Scientist: The target is the putative pre-16S rRNA nuclease from Desulforudis audaxviator: MRLMGLDIGDRRIGVALTDENGVAAYPLEVLERTSPEKDLRRITEIIDQYGVERVVAGLPKTLSGQIGPQGDKVLSFLDKLRVRSTVPVITWDERLTTAEVEKLLVSADLGRRRRRKVVDKLAATLILNSYLNSRKSGRNT

The starting nanobody, numbered sequentially along its chain, is: QLQLVESGGGLVQAGGSMRLSCAASRNMNNGYMGWHRQAPGKQRELVAKILQSLTYYADSVKGRFTISRDNTKNTVYLQMNSLKVEDTAVYYCAASGLNSSEVYWGQGTQVTVSS

Predicted complex (target, then binder):
């Protein structure tokens, strides 16, 4: 089962995929957002091209765990994706700490502009890996 | 368990109209419902889907088909107008909860459009 990970931001959407067995996640691309229609079309094109069977989107939450304005924007976008998607679209509560992202940025030793693009791709991959690890715990029984 | 029962299919001449219905066994107000179709020798394709006030239509049916929902009857409808021979297919109702990975399917209803 190939999965897609999404990190939906205001300006960019990070896209990650798994292999066909849903074992290892890798970054695929970063979409520069233009319009909802074009953004959704590109996502559905990738779903069809790679035979994606499930979409896992990060749901940003405040440090207290509440859904703030950014989470509301993500949910609104995902509703539009859901009505056109041929496959299930689920949210994943991923409260990625700044420390985890900063560790990745420091280890990469990249310039600010390249660092931003790497973070966007890595965020989607981290969301997908978090989901996969949760499933492995349930599957090992 | 969710059961979906389609009805309203049959034979119709090209240019005609038909309405499909799909009754759900329980309330799906917090989920989405839609219609897919499978023509002979082809893969199943999405026709239309509804989530509250949001709707989506395949390009091949835009302007001809209308999806609607009666939440008091747990029923979704597909009004099909200006039917073409290429609309001939088995039409399947589908439903899912908003954040569910499970998709429930009806048994399908045949629509045949004769020239």
């Amino acid at each position: 089962m190939r999965l897609m990970g999404l990190d939906i931001g205001d300006r960019r959407i990070g896209v990650a995929l798994t292999d066909e067995n849903g074992v290892a996640a890798y970054p695929l691309e970063v979409l520069e957002r233009t319009s909802p229609e074009k953004d959704l079309r590109r996502i559905t094109e990738i779903i069809d091209q790679y035979g994606v069977e499930r979409v896992v989107a990060g749901l940003p939450k405040t440090l207290s765990g509440q859904i703030g304005p950014q989470g509301d924007k993500v949910l609104s976008f995902l509703d539009k994706l859901r009505v056109r998607s041929t496959v299930p679209v689920i949210t994943w509560d991923e409260r990625l700490t700044t420390a985890e992202v900063e560790k990745l940025l420091v280890s990469a030793d990249l310039g600010r502009r390249r660092r931003r693009k790497v973070v966007d791709k890595l965020a989607a991959t981290l969301i997908l890996n978090s989901y996969l690890n949760s499933r492995k715990s349930g599957r090992n029984t | 368990q969710l059961q979906l029962v389609e009805s309203g299919g049959g034979l119709v001449q090209a240019g005609g109209s038909m309405r499909l219905s799909c009754a759900a066994s329980r309330n799906m107000n917090n989920g989405y419902m839609g219609w897919h179709r499978q023509a002979p020798g082809k893969q199943r394709e999405l026709v239309a889907k509804i989530l509250q006030s949001l709707t989506y239509y395949a390009d091949s049916v835009k302007g001809r088909f209308t999806i609607s929902r009666d939440n008091t009857k747990n029923t979704v409808y597909l009004q099909m107008n200006s039917l073409k021979v290429e609309d001939t297919a088995v039409y399947y109702c589908a439903a899912s909860g908003l954040n569910s990975s499970e998709v429930y399917w009806g048994q399908g209803t045949q629509v045949t459009v004769s020239s």

Colleague: Every structure and every change in binding we discuss is a computed prediction rather than a measurement.

Scientist: What does Q52R, in the nanobody's CDR2, do?

Colleague: It is predicted to strengthen binding. The glutamine makes no steady contact with the target, whereas the arginine forms a salt bridge with D79 on a target helix. Its extra reach and positive charge probably explain the gain. The binder's N99 also picks up packing against the target's T91. Q52R is carried forward.

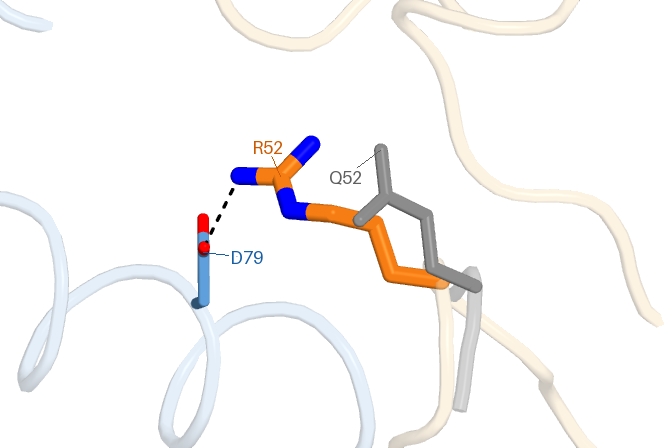
Q52R beside the target's D79, with the old side chain in gray, the new one in orange and the target in blue. Throughout, dashed lines are the polar contacts of just the one model drawn; some don't hold up in repeat predictions, and the text doesn't count them.

Scientist: How does K49F, also in CDR2, fare?

Colleague: The modelled interaction gets far weaker. The lysine hydrogen-bonds to the target's backbone at R82 and S85 and rests against V83. A phenylalanine ring cannot donate those bonds, which is a likely cause, though the mutant has no reliable bound arrangement to inspect. K49 stays.

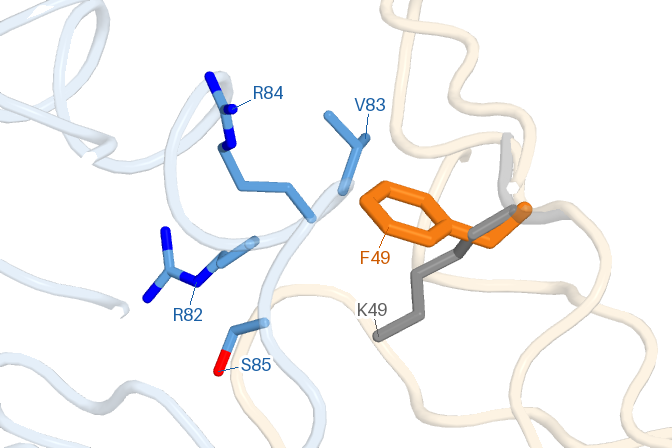
K49F overlaid on the earlier design's pose, with target residues R82, V83, R84 and S85.

Scientist: And Y56L+N99S, which changes CDR2 and CDR3 together?

Colleague: That mutant is predicted to bind much worse than the best design so far, and it is dropped. Y56 lies against the target's V83 and R84. N99 packs against I90 and T91 on a target strand, hydrogen-bonding to both the side chain and backbone of T91. Serine may be too short to make those bonds, but the mutant's placement is uncertain, and the loss cannot be assigned to either mutation alone.

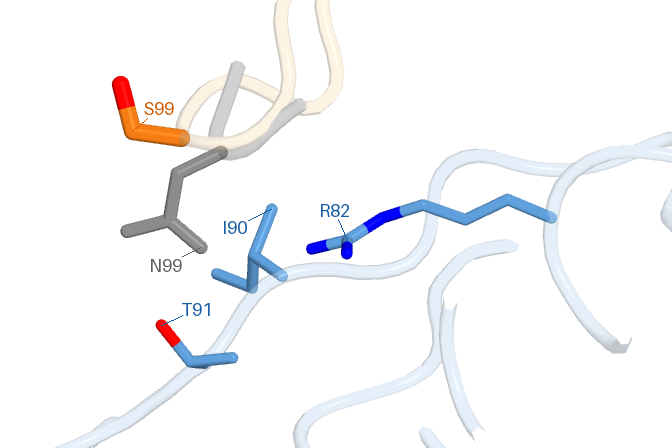
N99S overlaid on the earlier design's pose, with target residues R82, I90 and T91.

Scientist: What about N99I+S100L, side by side in CDR3?

Colleague: The pair is predicted to weaken binding greatly, so neither is kept. S100 only grazes the target's P88 and I90, while N99 supplies hydrogen bonds to the target's T91 that an isoleucine side chain cannot make. That makes position 99 the likelier cause, but the mutations are not separated here, and their new contacts cannot be modelled with confidence.

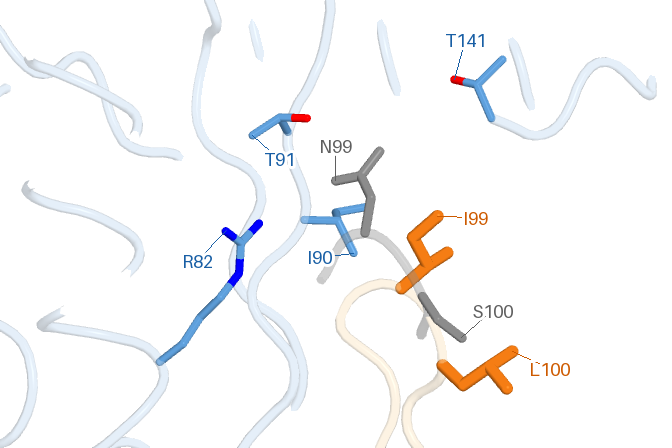
N99I+S100L with target residues R82, I90, T91 and T141.

Scientist: What happens with Y56F?

Colleague: Predicted binding is essentially unchanged. Phenylalanine sits against the target's V83 and R84 just as tyrosine does, which suggests that the hydroxyl adds little. The best design so far keeps Y56.

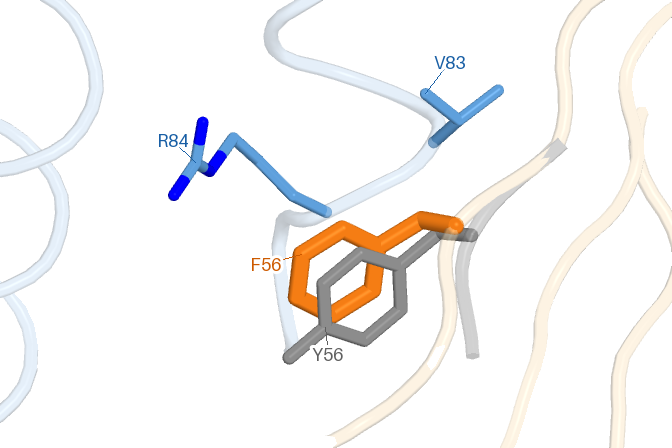
Y56F with the target's V83 and R84.

Scientist: How about N99L on its own?

Colleague: It is predicted to bind far worse, and this time a single mutation is responsible. Leucine is close to asparagine in size but lacks the amide that bonds to the target's T91. No dependable pose emerges, so I can only infer that this spot on the strand needs a hydrogen-bonding partner and that hydrophobic bulk is no substitute. N99 remains.

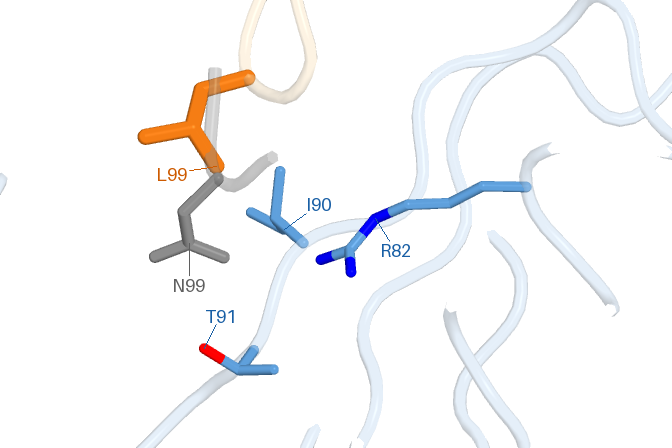
N99L with the target's R82, I90 and T91.

Scientist: Back in CDR2, what does L54A do?

Colleague: The modelled interaction gets weaker. Alanine still touches the same residues of the target helix, D79, K80 and V83, but offers less nonpolar surface. Packing is also lost elsewhere: the binder's L51, N99 and S101 no longer press on the target's V83, T91 and R54, respectively. The larger leucine may help seat the whole interface, and it is retained.

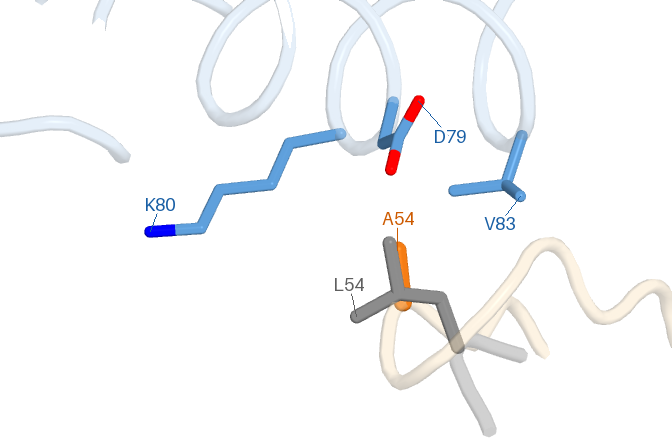
L54A with target residues D79, K80 and V83.

Scientist: What comes of Y32V+S101V, in CDR1 and CDR3?

Colleague: This mutant is predicted to bind better. Position 32 contacts the target's R82 as either tyrosine or valine. At 101, serine lies against the target's R54, and valine keeps that contact while adding P88, in a target loop. A small hydrophobic side chain plausibly suits the proline ring, although neither mutation can be credited alone. The binder's L51 loses its packing with the target's V83, and N99 its packing with T91, yet the mutant becomes the best design so far.

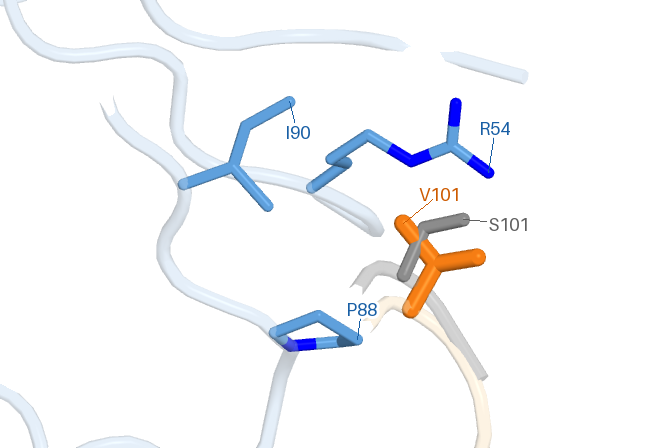
S101V with target residues R54, P88 and I90.

Scientist: From there, how does Y56D+V101Q compare?

Colleague: Binding is predicted to weaken sharply. Aspartate still contacts the target's V83 and R84. Glutamine keeps the packing with the target's R54 and gains hydrogen bonds to R54 and Y131, but gives up P88. The binder's N99 also loses a hydrogen bond to the target's R82. Putting a charge against V83 could be costly, as could losing the proline contact. Either way, new hydrogen bonds do not guarantee a better design, and both mutations are discarded.

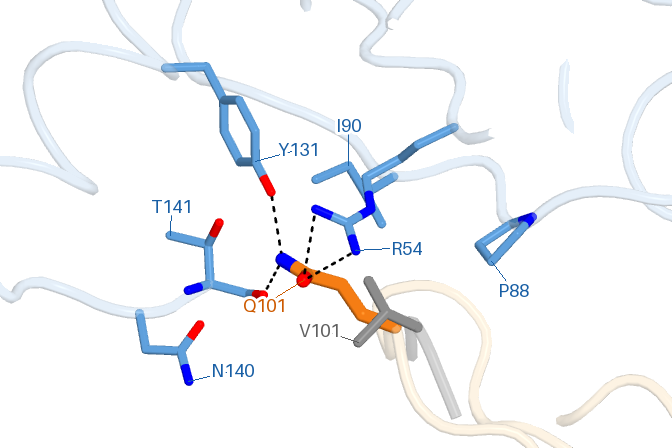
V101Q with target residues including R54, P88, I90 and Y131.

Scientist: What is the result for K49I?

Colleague: It is predicted to bind much worse. In the best design so far, the lysine leans on the target's V83 and hydrogen-bonds to the backbone of S85. The isoleucine mutant cannot be placed confidently on the target. Since an aromatic and a branched hydrophobic replacement both fare badly, the lysine's charged amino group is probably what matters. K49 is kept.

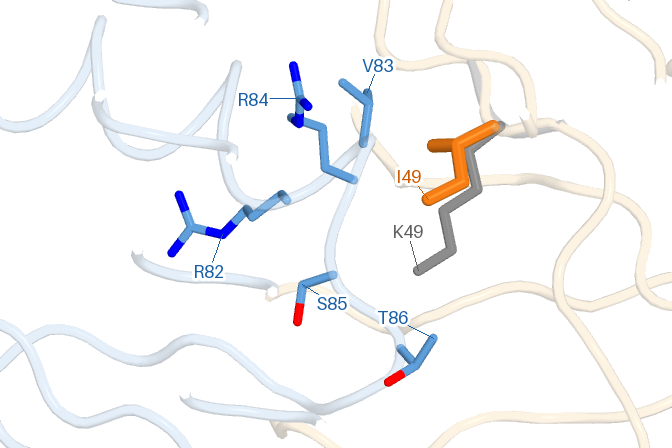
K49I overlaid on the earlier design's pose, with target residues R82 through T86.

Scientist: And Y56A?

Colleague: The modelled interaction stays about the same. Alanine keeps the contact with the target's V83 and loses the one with R84, so neither the ring nor its packing against R84 appears essential. With no clear gain, the tyrosine stays.

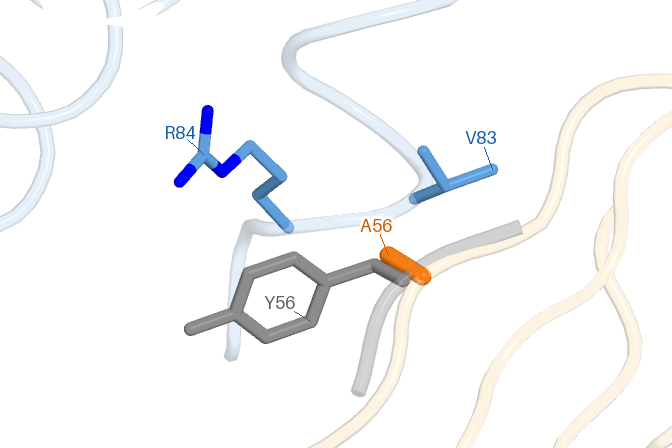
Y56A beside target residues V83 and R84.

Scientist: What about Y56Q at the same position?

Colleague: That is predicted to weaken binding, and it is not adopted. Glutamine touches the target's V83 and R84 as tyrosine does, so the contacts alone do not explain the result. Because phenylalanine and alanine are both tolerated, size seems an unlikely reason. A flexible polar amide may simply be a poor neighbor for the hydrophobic V83.

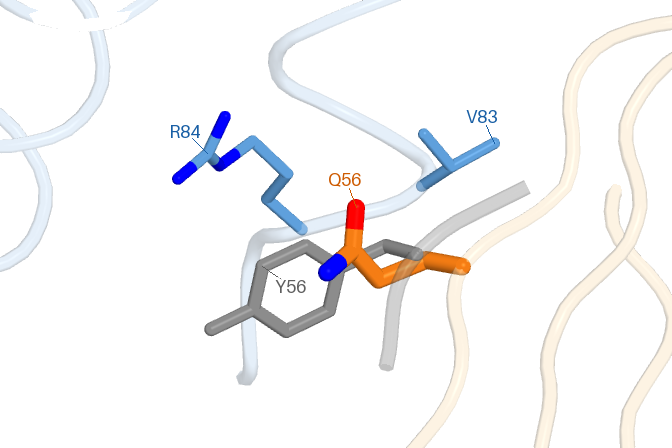
Y56Q beside target residues V83 and R84.

Scientist: How does G97D, in CDR3, turn out?

Colleague: It makes no appreciable difference to predicted binding. Neither glycine nor aspartate holds a steady contact with the target, so the added charge apparently has nothing there to engage. The design keeps G97.

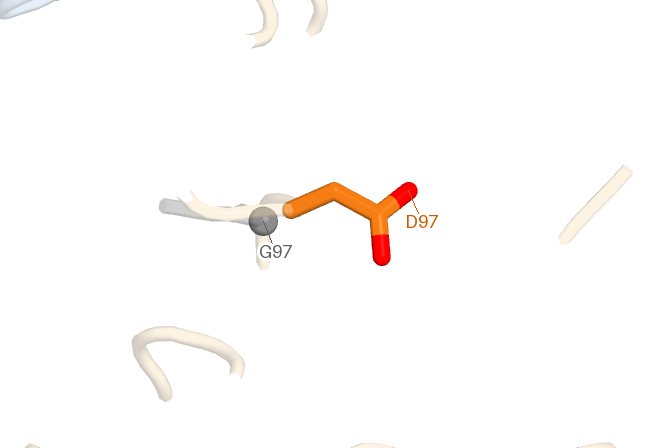
G97D, with no target residue close enough to be drawn.

Scientist: And I50V, in CDR2?

Colleague: The mutant is predicted to bind about as well as the best design so far. Both side chains merely brush the target's V83, so removing one carbon probably changes little at the interface. I50 is left in place.

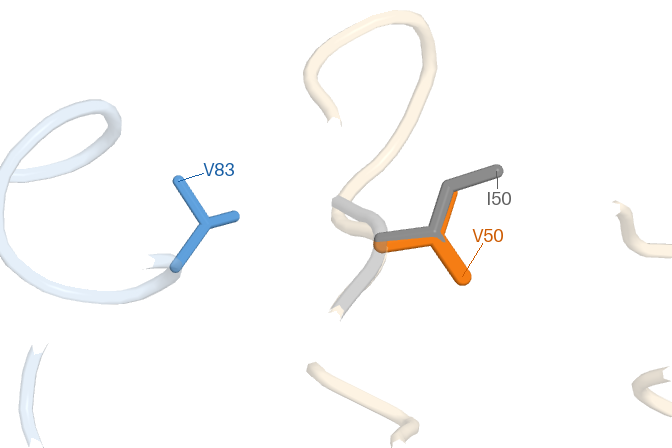
I50V with the target's V83.

Scientist: What does L98Y do in CDR3?

Colleague: The modelled interaction gets stronger. Leucine packs against the target's R82 and hydrogen-bonds to it through the binder's backbone. Tyrosine preserves both contacts, adds packing against the target's D79, and forms side-chain hydrogen bonds to D79 and R82. A ring tipped with a hydroxyl seems well suited to this charged face of the helix. The binder's V101 also gains contact with the target's I90. L98Y is carried forward.

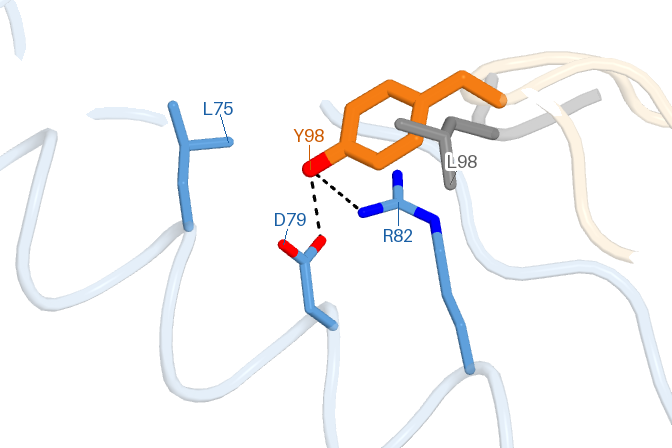
L98Y with target residues L75, D79 and R82.

Scientist: Which design is best overall?

Colleague: The one carrying Y32V+Q52R+L98Y+S101V. It is predicted to bind far better than the start, with moderate confidence in the modelled interface. Its sequence is: QLQLVESGGGLVQAGGSMRLSCAASRNMNNGVMGWHRQAPGKQRELVAKILRSLTYYADSVKGRFTISRDNTKNTVYLQMNSLKVEDTAVYYCAASGYNSVEVYWGQGTQVTVSS

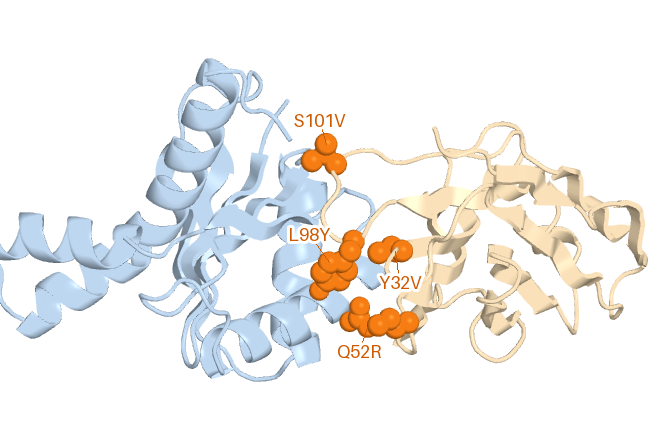
The whole final complex, with the target in pale blue, the binder in pale orange and the side chains that differ from the start as orange spheres.

Scientist: So what does this target want from a binder?

Colleague: The predictions favor a binder that engages both the target helix from D79 to R84 and the nearby strand at I90 and T91. Along the helix, they favor lysine at binder position 49 to hydrogen-bond to the backbone, arginine at 52 to pair with the target's D79, and tyrosine at 98 to bond to D79 and R82. Leucine at 54 is preferred to the smaller alanine. On the strand, they favor asparagine at 99 for its hydrogen bonds to the target's T91. Valines at binder positions 32 and 101 are favored as a pair, lying against the target's R82 and its R54 and I90, respectively.

The clearest things to avoid are hydrophobic replacements for the binder's K49 and N99. Position 56 accepts tyrosine, phenylalanine or alanine, but glutamine is disfavored there, as is aspartate when combined with glutamine at 101.